The target is a PAS domain-containing protein from Parvibaculum sp.

Target sequence: MSSFTSDIDGSPLDGSASIELLETPVHEDALFLLNYWNEKRRDRAMPDRSDISPTDFPRLLPNFGIAEVIAGGEDFRFRLYGSELTAMTGLDRTGELFSELKAAPKTLLSDEETRRRWFELARGILAFAQPIFPKAPLRDGRGPKRMMHGIILPLSAGEDGKIGQLVGAGFITRVS

Starting binder sequence: MIEKFIKYFGLDELSEEDLKIIRKILEKTEDVIKEAFEANDRNELTWVKYFLKNDAKAEGYIDLSEKVREKLEEFLS

Predicted structure:
């Protein structure tokens, strides 16, 4: 059986970013968020957006980003974008549509690769309906690379139970 | 809707200098704030207030960030 992460790894979406999709998080804060998400969903496929409260993890909020699903996945928009994510990538994406994304200064992606990657990731999550755990190198400007450990969590929104928002977080470790 | 947000969380007691900074930070989330008020979504407004605190800190306004945190805790108590 193919997993969502296996399908992404084998696609043309593996451009210059060297993204690895983990089977489970290794970063402790990503693992905490996965456990929190599972606790809130209980026996449903996922939590509703309203089940997730910022008061449950205020220390992690600088690492959070929230994107809304537009027209069933025709586009997406970053609604909230944490200050630590801005610091990691060099670009505050608050309010940006995925169709209009530009490459962040601290990545090696082109604008087109950035949009393609985010669209494929987001639309893949809409189909997979489960968390994913991307891991990718991040240029820090001081020689040895840093590694970003991500988690992206689908959330239902409103009455029909469809995925309406994606909540993501990114955490950095040193590689060397 | 930014002014409504400021009054909603009791931030209008802050100095005019602090309020100028807060308004500038909140401009990037104005649509989120508007939609949250239209939907009476208190949880979403709380998300924006936490992000405001963190943005103020990241911009170097540490004292303002702490004032925002205190108002958030007062709101929740």
């Amino acid at each position: 059986m193919s997993s969502f992460t296996s399908d992404i790894d084998g696609s043309p979406l593996d451009g210059s970013a060297s993204i690895e999709l983990l089977e489970t998080p290794v970063h402790e804060d990503a693992l905490f968020l996965l456990n929190y998400w599972n606790e809130k969903r209980r026996d449903r496929a996922m939590p509703d957006r309203s089940d997730i409260s910022p008061t449950d993890f205020p220390r992690l909020l600088p690492n959070f980003g929230i994107a809304e699903v537009i027209a069933g996945g025709e586009d997406f928009r970053f609604r909230l974008y944490g200050s630590e994510l801005t610091a990691m990538t060099g670009l505050d994406r608050t309010g940006e549509l995925f169709s209009e994304l530009k490459a962040a200064p601290k990545t090696l992606l082109s604008d087109e690769e950035t949009r393609r990657r985010w669209f494929e990731l987001a639309r893949g999550i809409l189909a997979f309906a489960q968390p994913i755990f991307p891991k990718a190198p991040l240029r820090d400007g001081r020689g040895p690379k840093r590694m970003m450990h991500g988690i992206i969590l689908p959330l239902s929104a409103g009455e029909d139970g469809k995925i309406g928002q994606l909540v993501g977080a990114g955490f950095i470790t040193r590689v060397s | 809707m930014i002014e409504k947000f400021i009054k909603y969380f009791g931030l209008d007691e802050l100095s005019e200098e602090d309020l100028k900074i807060i308004r500038k930070i909140l401009e990037k989330t104005e649509d989120v704030i508007k939609e949250a008020f239209e939907a009476n979504d208190r949880n979403e407004l709380t998300w924006v207030k936490y992000f405001l605190k963190n943005d103020a800190k990241a911009e170097g306004y540490i004292d303002l960030s702490e004032k925002v945190r205190e108002k958030l805790e007062e709101f929740l108590s």

Every structure here is a computed model, and every binding outcome is a prediction rather than a measurement.

## Candidate 1

Problem: Is the binder with K28I, E35F and D55M a weaker or stronger partner for the target than the starting design?

Solution: Much weaker, the prediction says. In the starting binder, K28 and E35 on helix 2 form salt bridges with target D92 and R79, while D55 only grazes target S83. Hydrophobic replacements cannot pair with those charges, which may explain why no reliable complex emerges.

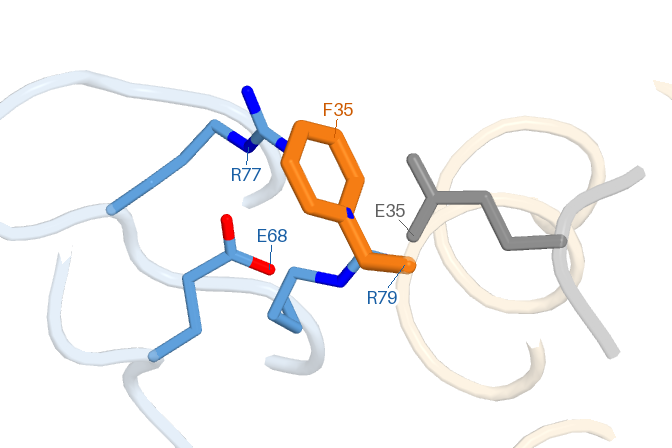
E35F, overlaid on the earlier pose, with the old side chain gray, the new one orange and target E68, R77 and R79 blue. Only one of the repeated predictions is pictured each time, with dashes for its possible hydrogen bonds; the text follows the consensus of the predictions, so the two can differ.

## Candidate 2

Problem: Would K28H and E35Y make the starting design worse at binding or better?

Solution: Far worse, by prediction, with no dependable placement on the target. Histidine and tyrosine can form hydrogen bonds but are mostly uncharged, so they probably cannot replace the salt bridges to target D92 and R79.

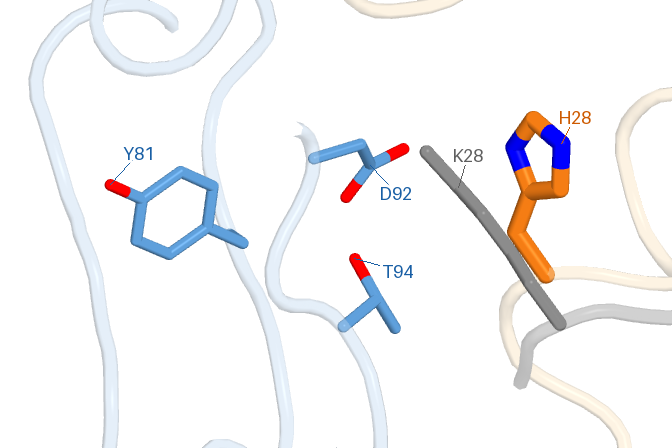
K28H, overlaid on the earlier pose, near target Y81, D92 and T94.

## Candidate 3

Problem: Suppose we are considering an order for E35D, E44F and F51L together. Does this candidate bind better or worse than the start?

Solution: Worse; predicted binding drops sharply, and the pose is uncertain. On binder helix 3, E44 ordinarily pairs with target R49, and F51 lies against target L61, L80, Y81 and G82. Losing that charge, losing that ring or shortening the acid at binder position 35 could each matter.

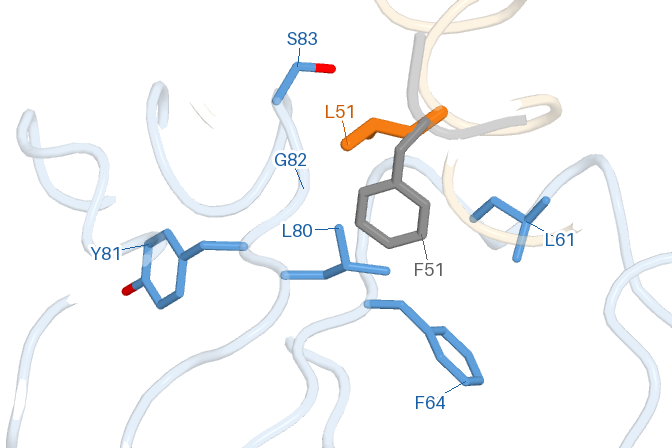
F51L beside target L61, L80, Y81 and G82.

## Candidate 4

Problem: Can you tell whether binding gets worse or better with L11I, T46I and W47Y?

Solution: Much worse, according to the model. Binder W47 touches target R49, I52, P54, F57, L61, F64, I66 and L80; tyrosine keeps only P54, F64, I66 and L80. Binder position 46 still meets target P54, and position 11 has no lasting contact. Elsewhere, binder K28 moves its salt bridge from target D92 to E96. With so much shifting, the contacts do not single out a cause, and the starting design stays.

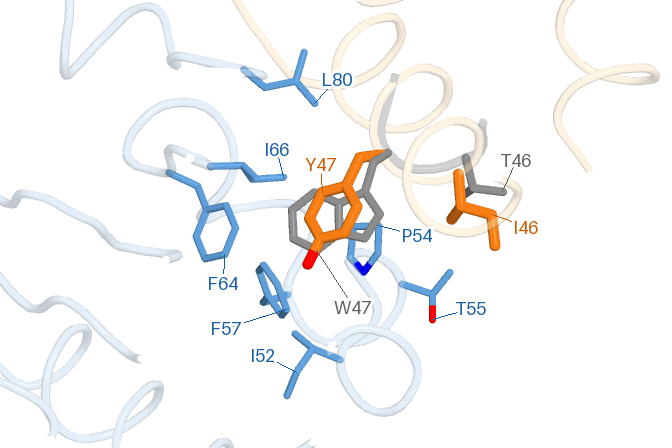
W47Y and T46I with target P54, F57, F64, I66 and L80.

## Candidate 5

Problem: Do V32R and Y50F make a weaker or stronger partner?

Solution: A far weaker one is predicted, without a trustworthy pose. Binder V32 rests against target R79, so an arginine there may be repelled. Binder Y50 covers target P54, T55, P58 and L61; phenylalanine retains the ring but lacks the hydroxyl. We cannot separate these effects.

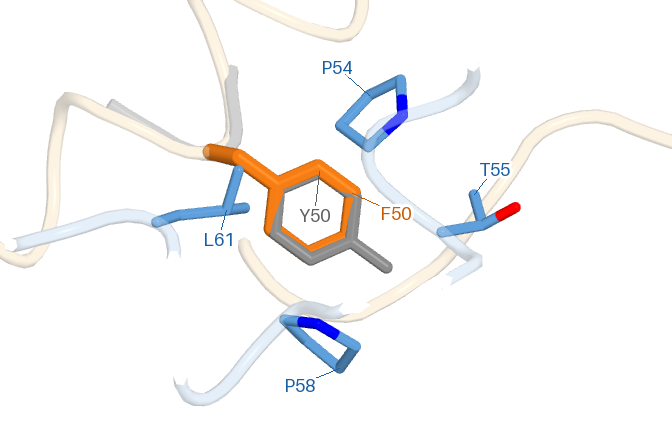
Y50F beside target P54, T55, P58 and L61.

## Candidate 6

Problem: Hypothetically, would K20E, T29Y and T46I worsen binding or improve it?

Solution: Improve it, in the prediction. Binder T29 hardly reaches the target, whereas tyrosine settles against target L80 and T94, plausibly burying more surface. Binder I46 meets target P54 as threonine does, with a more hydrophobic side chain, and position 20 makes no stable contact. The credit cannot be divided, and all three substitutions carry forward into the best design so far.

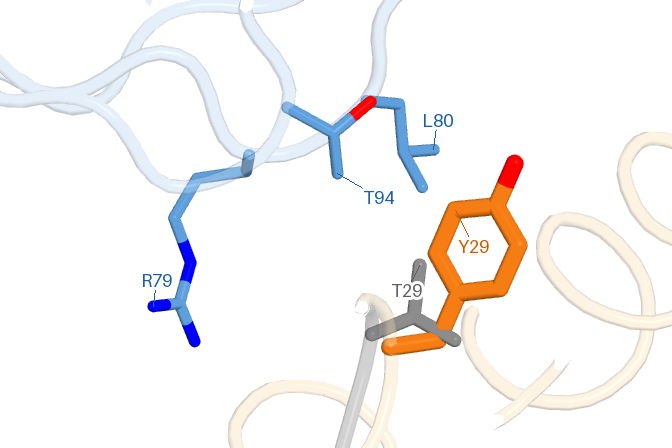
T29Y near target R79, L80 and T94.

## Candidate 7

Problem: Before ordering W47F with E73M, should we expect better or worse binding than from the best design so far?

Solution: Better; computed binding improves. Phenylalanine gives up tryptophan's contacts with target R49 and I52, including a hydrogen bond to the I52 backbone, but keeps P54, F57, L61, F64, I66 and L80. A plain aromatic ring seems to suit this hydrophobic patch. Binder position 73 has no steady contact, so the contacts alone do not explain the gain. Both substitutions are kept.

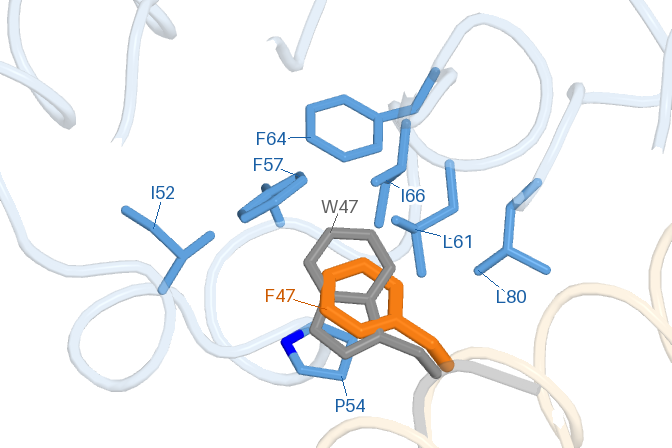
W47F among target I52, P54, F57, L61, F64, I66 and L80.

## Candidate 8

Problem: Which way does binding go with V32D, Y50N and F51I, worse or better?

Solution: Far worse, the model suggests, and it finds no convincing complex. Binder Y50 and F51 spread their rings over target residues including P58, L61 and L80, a surface that smaller side chains probably cover poorly. Aspartate at binder position 32 might attract target R79, but any such benefit does not rescue the candidate.

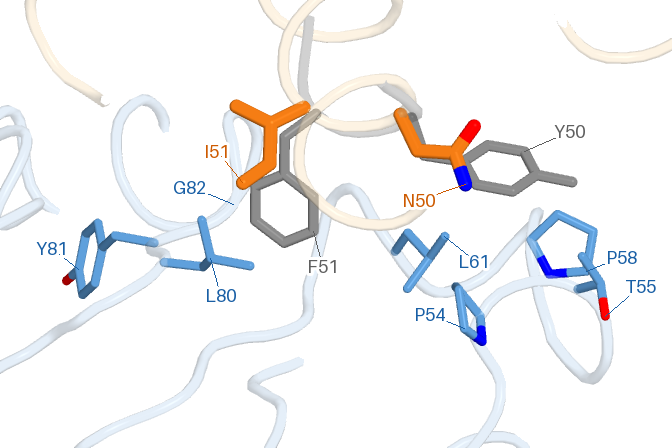
F51I and Y50N, overlaid on the earlier pose, with target P54, P58, L61, L80 and Y81.

## Candidate 9

Problem: Is the candidate with E35T, D41K and L76W a weaker or stronger partner?

Solution: Much weaker, as computed, with its placement unresolved. In the best design so far, binder E35 pairs with target R79, binder loop residue D41 pairs with target R49, and binder L76 touches target T55. Removing one acid and reversing the other's charge likely suits those arginines badly; the bulky tryptophan may add to the trouble.

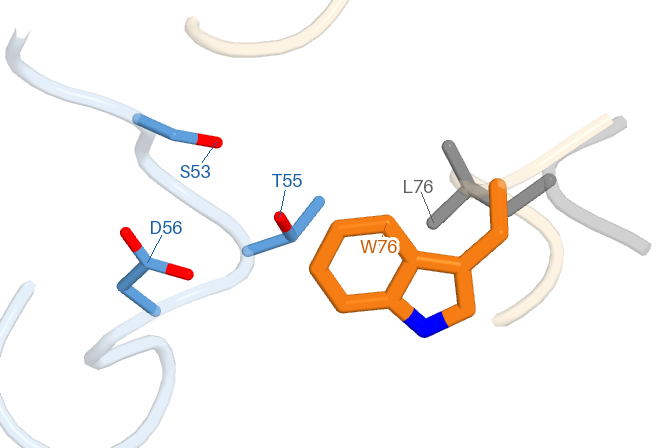
L76W, overlaid on the earlier pose, near target S53, T55 and D56.

## Candidate 10

Problem: Would F47M, Y50M and N54Y leave this binder worse or better?

Solution: Far worse in predicted binding. Binder M47 loses target F57, L61 and F64, and binder M50 loses target T55. Binder Y54 keeps the contact with target P62 and adds a hydrogen bond to the backbone of target P58. Flexible methionines apparently fill this surface less well than rings, and the new bond does not compensate.

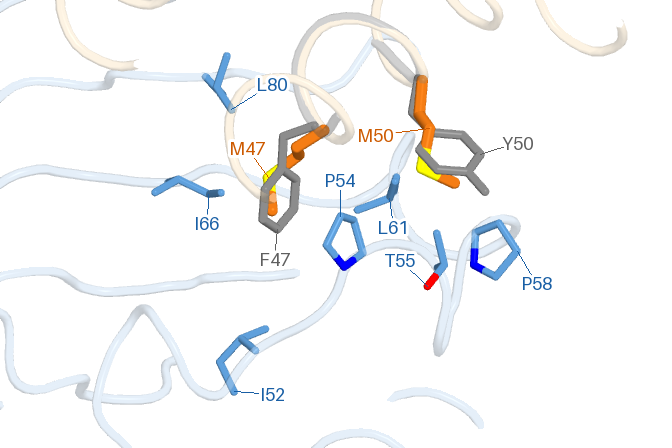
F47M and Y50M with target P54, T55, P58, L61, I66 and L80.

## Candidate 11

Problem: If we order L11I with E44D, do we get better or worse binding than from the best design so far?

Solution: Neither; predicted binding is about the same. Binder E44 bridges target R49 and R79, while the shorter aspartate here reaches only R49, seemingly at little cost. Binder position 11 again lacks a persistent contact. This candidate is not adopted.

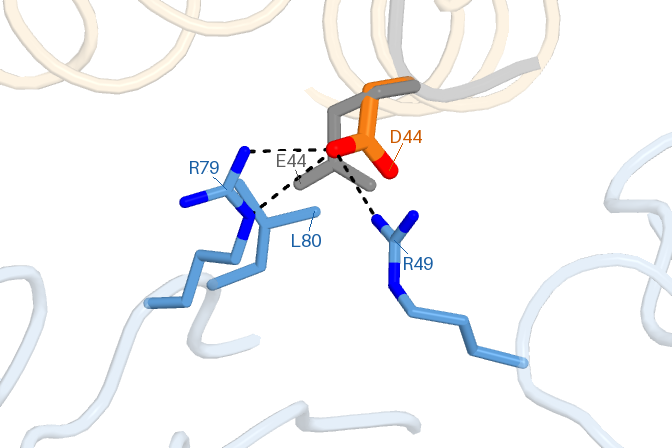
E44D near target R49, R79 and L80.

## Candidate 12

Problem: Can you say whether binding gets worse or better with E44D, K49A and E59N?

Solution: Better, the prediction indicates. This time binder D44 keeps the salt bridges to both target R49 and R79. Binder positions 49 and 59 have no steady target contact before or after, so the contacts leave the gain unexplained. Since E44D also appears in the neutral candidate 11, an indirect effect of the other substitutions on helix 3 is possible. All three carry forward.

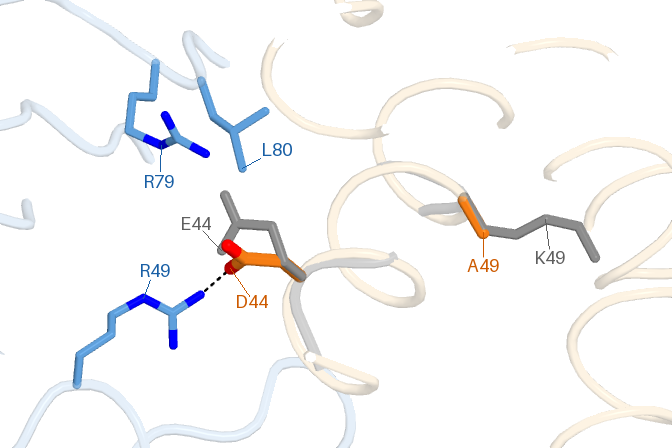
E44D and K49A with target R49, R79 and L80.

## Candidate 13

Problem: With K28L and I46M, is the binder a weaker or stronger partner?

Solution: Weaker, as modelled. Binder L28 still touches target T94 but loses lysine's salt bridge to target D92. Binder M46 only brushes target P54 and T55, whereas isoleucine sits against P54. Either loss could account for the decline.

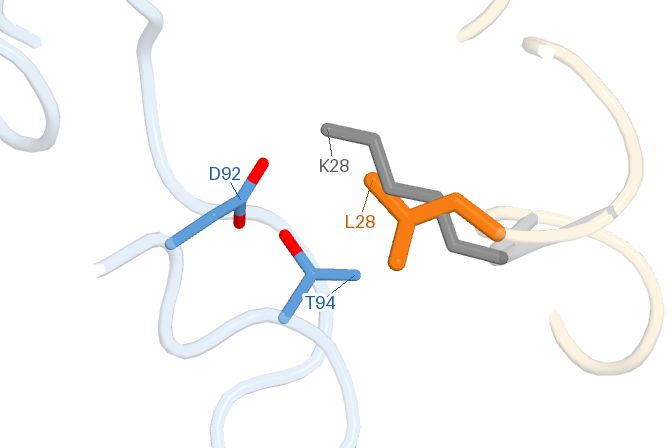
K28L beside target D92 and T94.

## Candidate 14

Problem: Imagine making Y29L, V48Y and F51A. Would binding be worse or better?

Solution: Worse, by prediction. Binder L29 loses tyrosine's packing against target L80 and T94, and A51 retains only a faint touch on target L80. Binder position 48, previously just skimming target L80, gains a hydrogen bond to target R79. The lost aromatic packing probably outweighs that bond.

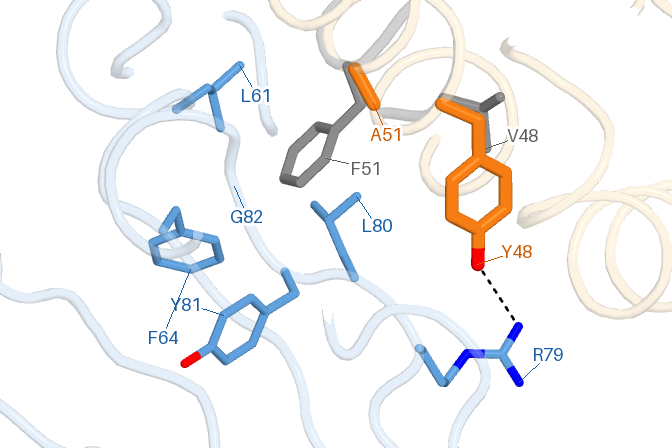
F51A and V48Y with target L61, R79, L80, Y81 and G82.

## Candidate 15

Problem: We could order F47Y with N59D. Does it bind better or worse than the best design so far?

Solution: Neither; computed binding is much the same. Binder Y47 loses target F57 but holds the rest of the hydrophobic patch, and binder position 59 still has no stable contact. Tyrosine thus seems tolerable here, which cautions against blaming it alone for candidate 4. Neither substitution is kept.

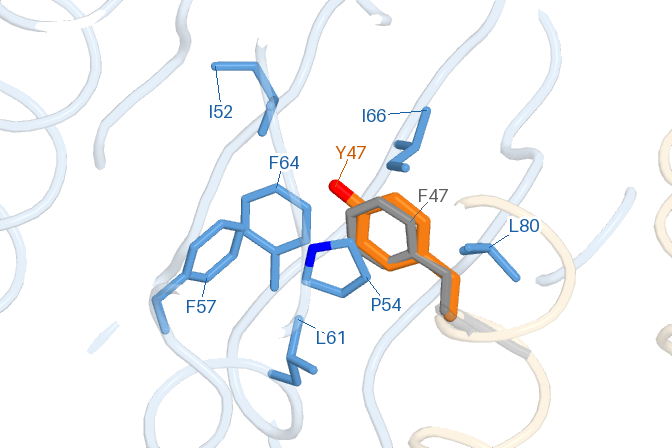
F47Y among target P54, F57, L61, F64, I66 and L80.

## Candidate 16

Problem: Who can tell me whether binding gets worse or better with K28Y and F47I?

Solution: Much worse is the prediction, and no credible pose appears. Tyrosine cannot reproduce binder K28's salt bridge with target D92, and branched isoleucine probably lacks the reach of binder F47 across the hydrophobic patch.

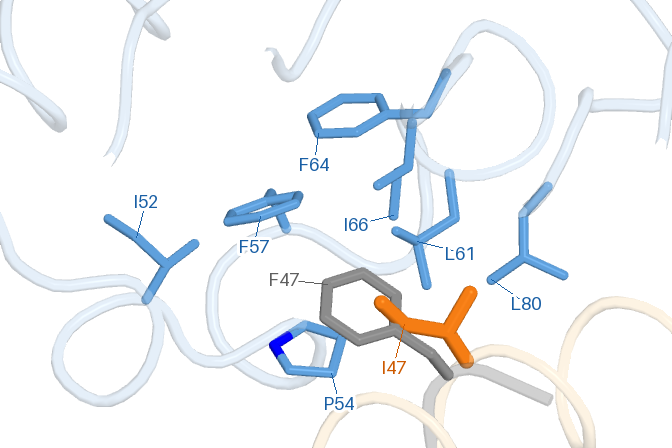
F47I with target P54, F57, L61, F64, I66 and L80.

## Candidate 17

Problem: Do K28E, N43S and D44W give the target a weaker or stronger partner?

Solution: Far weaker, the model predicts. Binder E28 puts a negative charge beside target D92. Binder W44 lies against target R49, I66 and L80 but forfeits the salt bridges to R49 and R79. Binder S43 keeps the hydrogen bond to the target's I52 backbone and adds one to R49, while losing P54. The new contacts seem a poor exchange for matched charges.

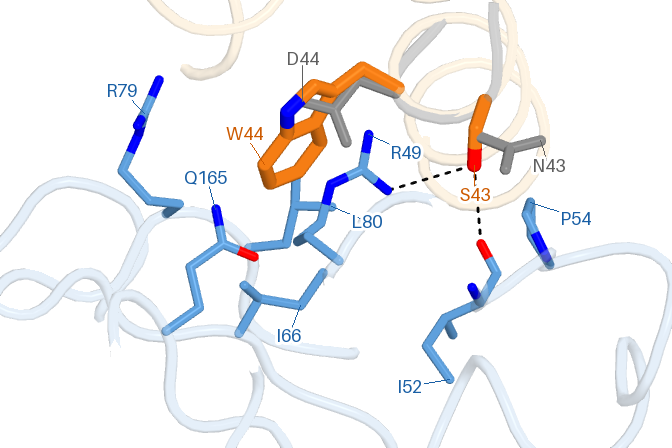
D44W and N43S with target R49, I52, P54, I66, R79 and L80.

## What the target favors

The best design overall is candidate 12, which carries K20E, T29Y, E44D, T46I, W47F, K49A, E59N and E73M and is predicted to bind far better than the start.

Final binder sequence: MIEKFIKYFGLDELSEEDLEIIRKILEKYEDVIKEAFEANDRNDLIFVAYFLKNDAKANGYIDLSEKVREKLMEFLS

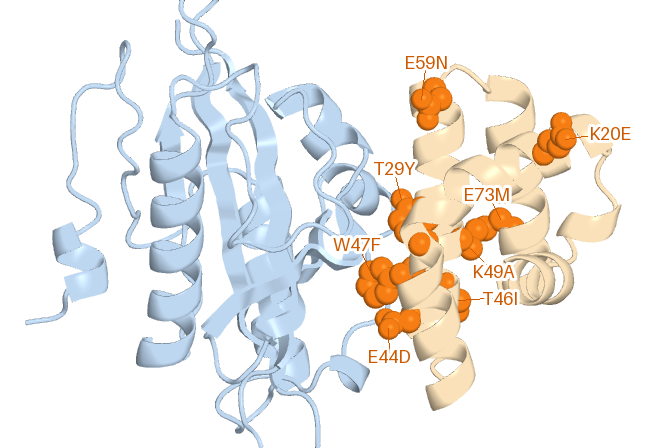
The final complex, with the target pale blue, the binder pale orange and side chains that differ from the start as orange spheres.

The predictions favor an aromatic core on binder helix 3. F47 occupies the target's hydrophobic patch around F57, F64 and I66, Y50 covers target P54, T55, P58 and L61, and F51 lies against target L61, L80, Y81 and G82. Binder Y29 and I46 extend this packing, with smaller contacts from V32, N54 and L76 and a hydrogen bond from N43 to the target backbone.

Around that core, the predictions favor complementary charges: lysine at binder position 28 for target D92, glutamate at 35 for target R79, and an acid at 44 for target R49 and R79. Because the substitutions come in groups, each preference is an inference. Taken together, the predictions argue against neutralizing or reversing these charges, and against replacing the rings at binder positions 29, 47, 50 and 51 with nonaromatic side chains, even when a new hydrogen bond forms nearby.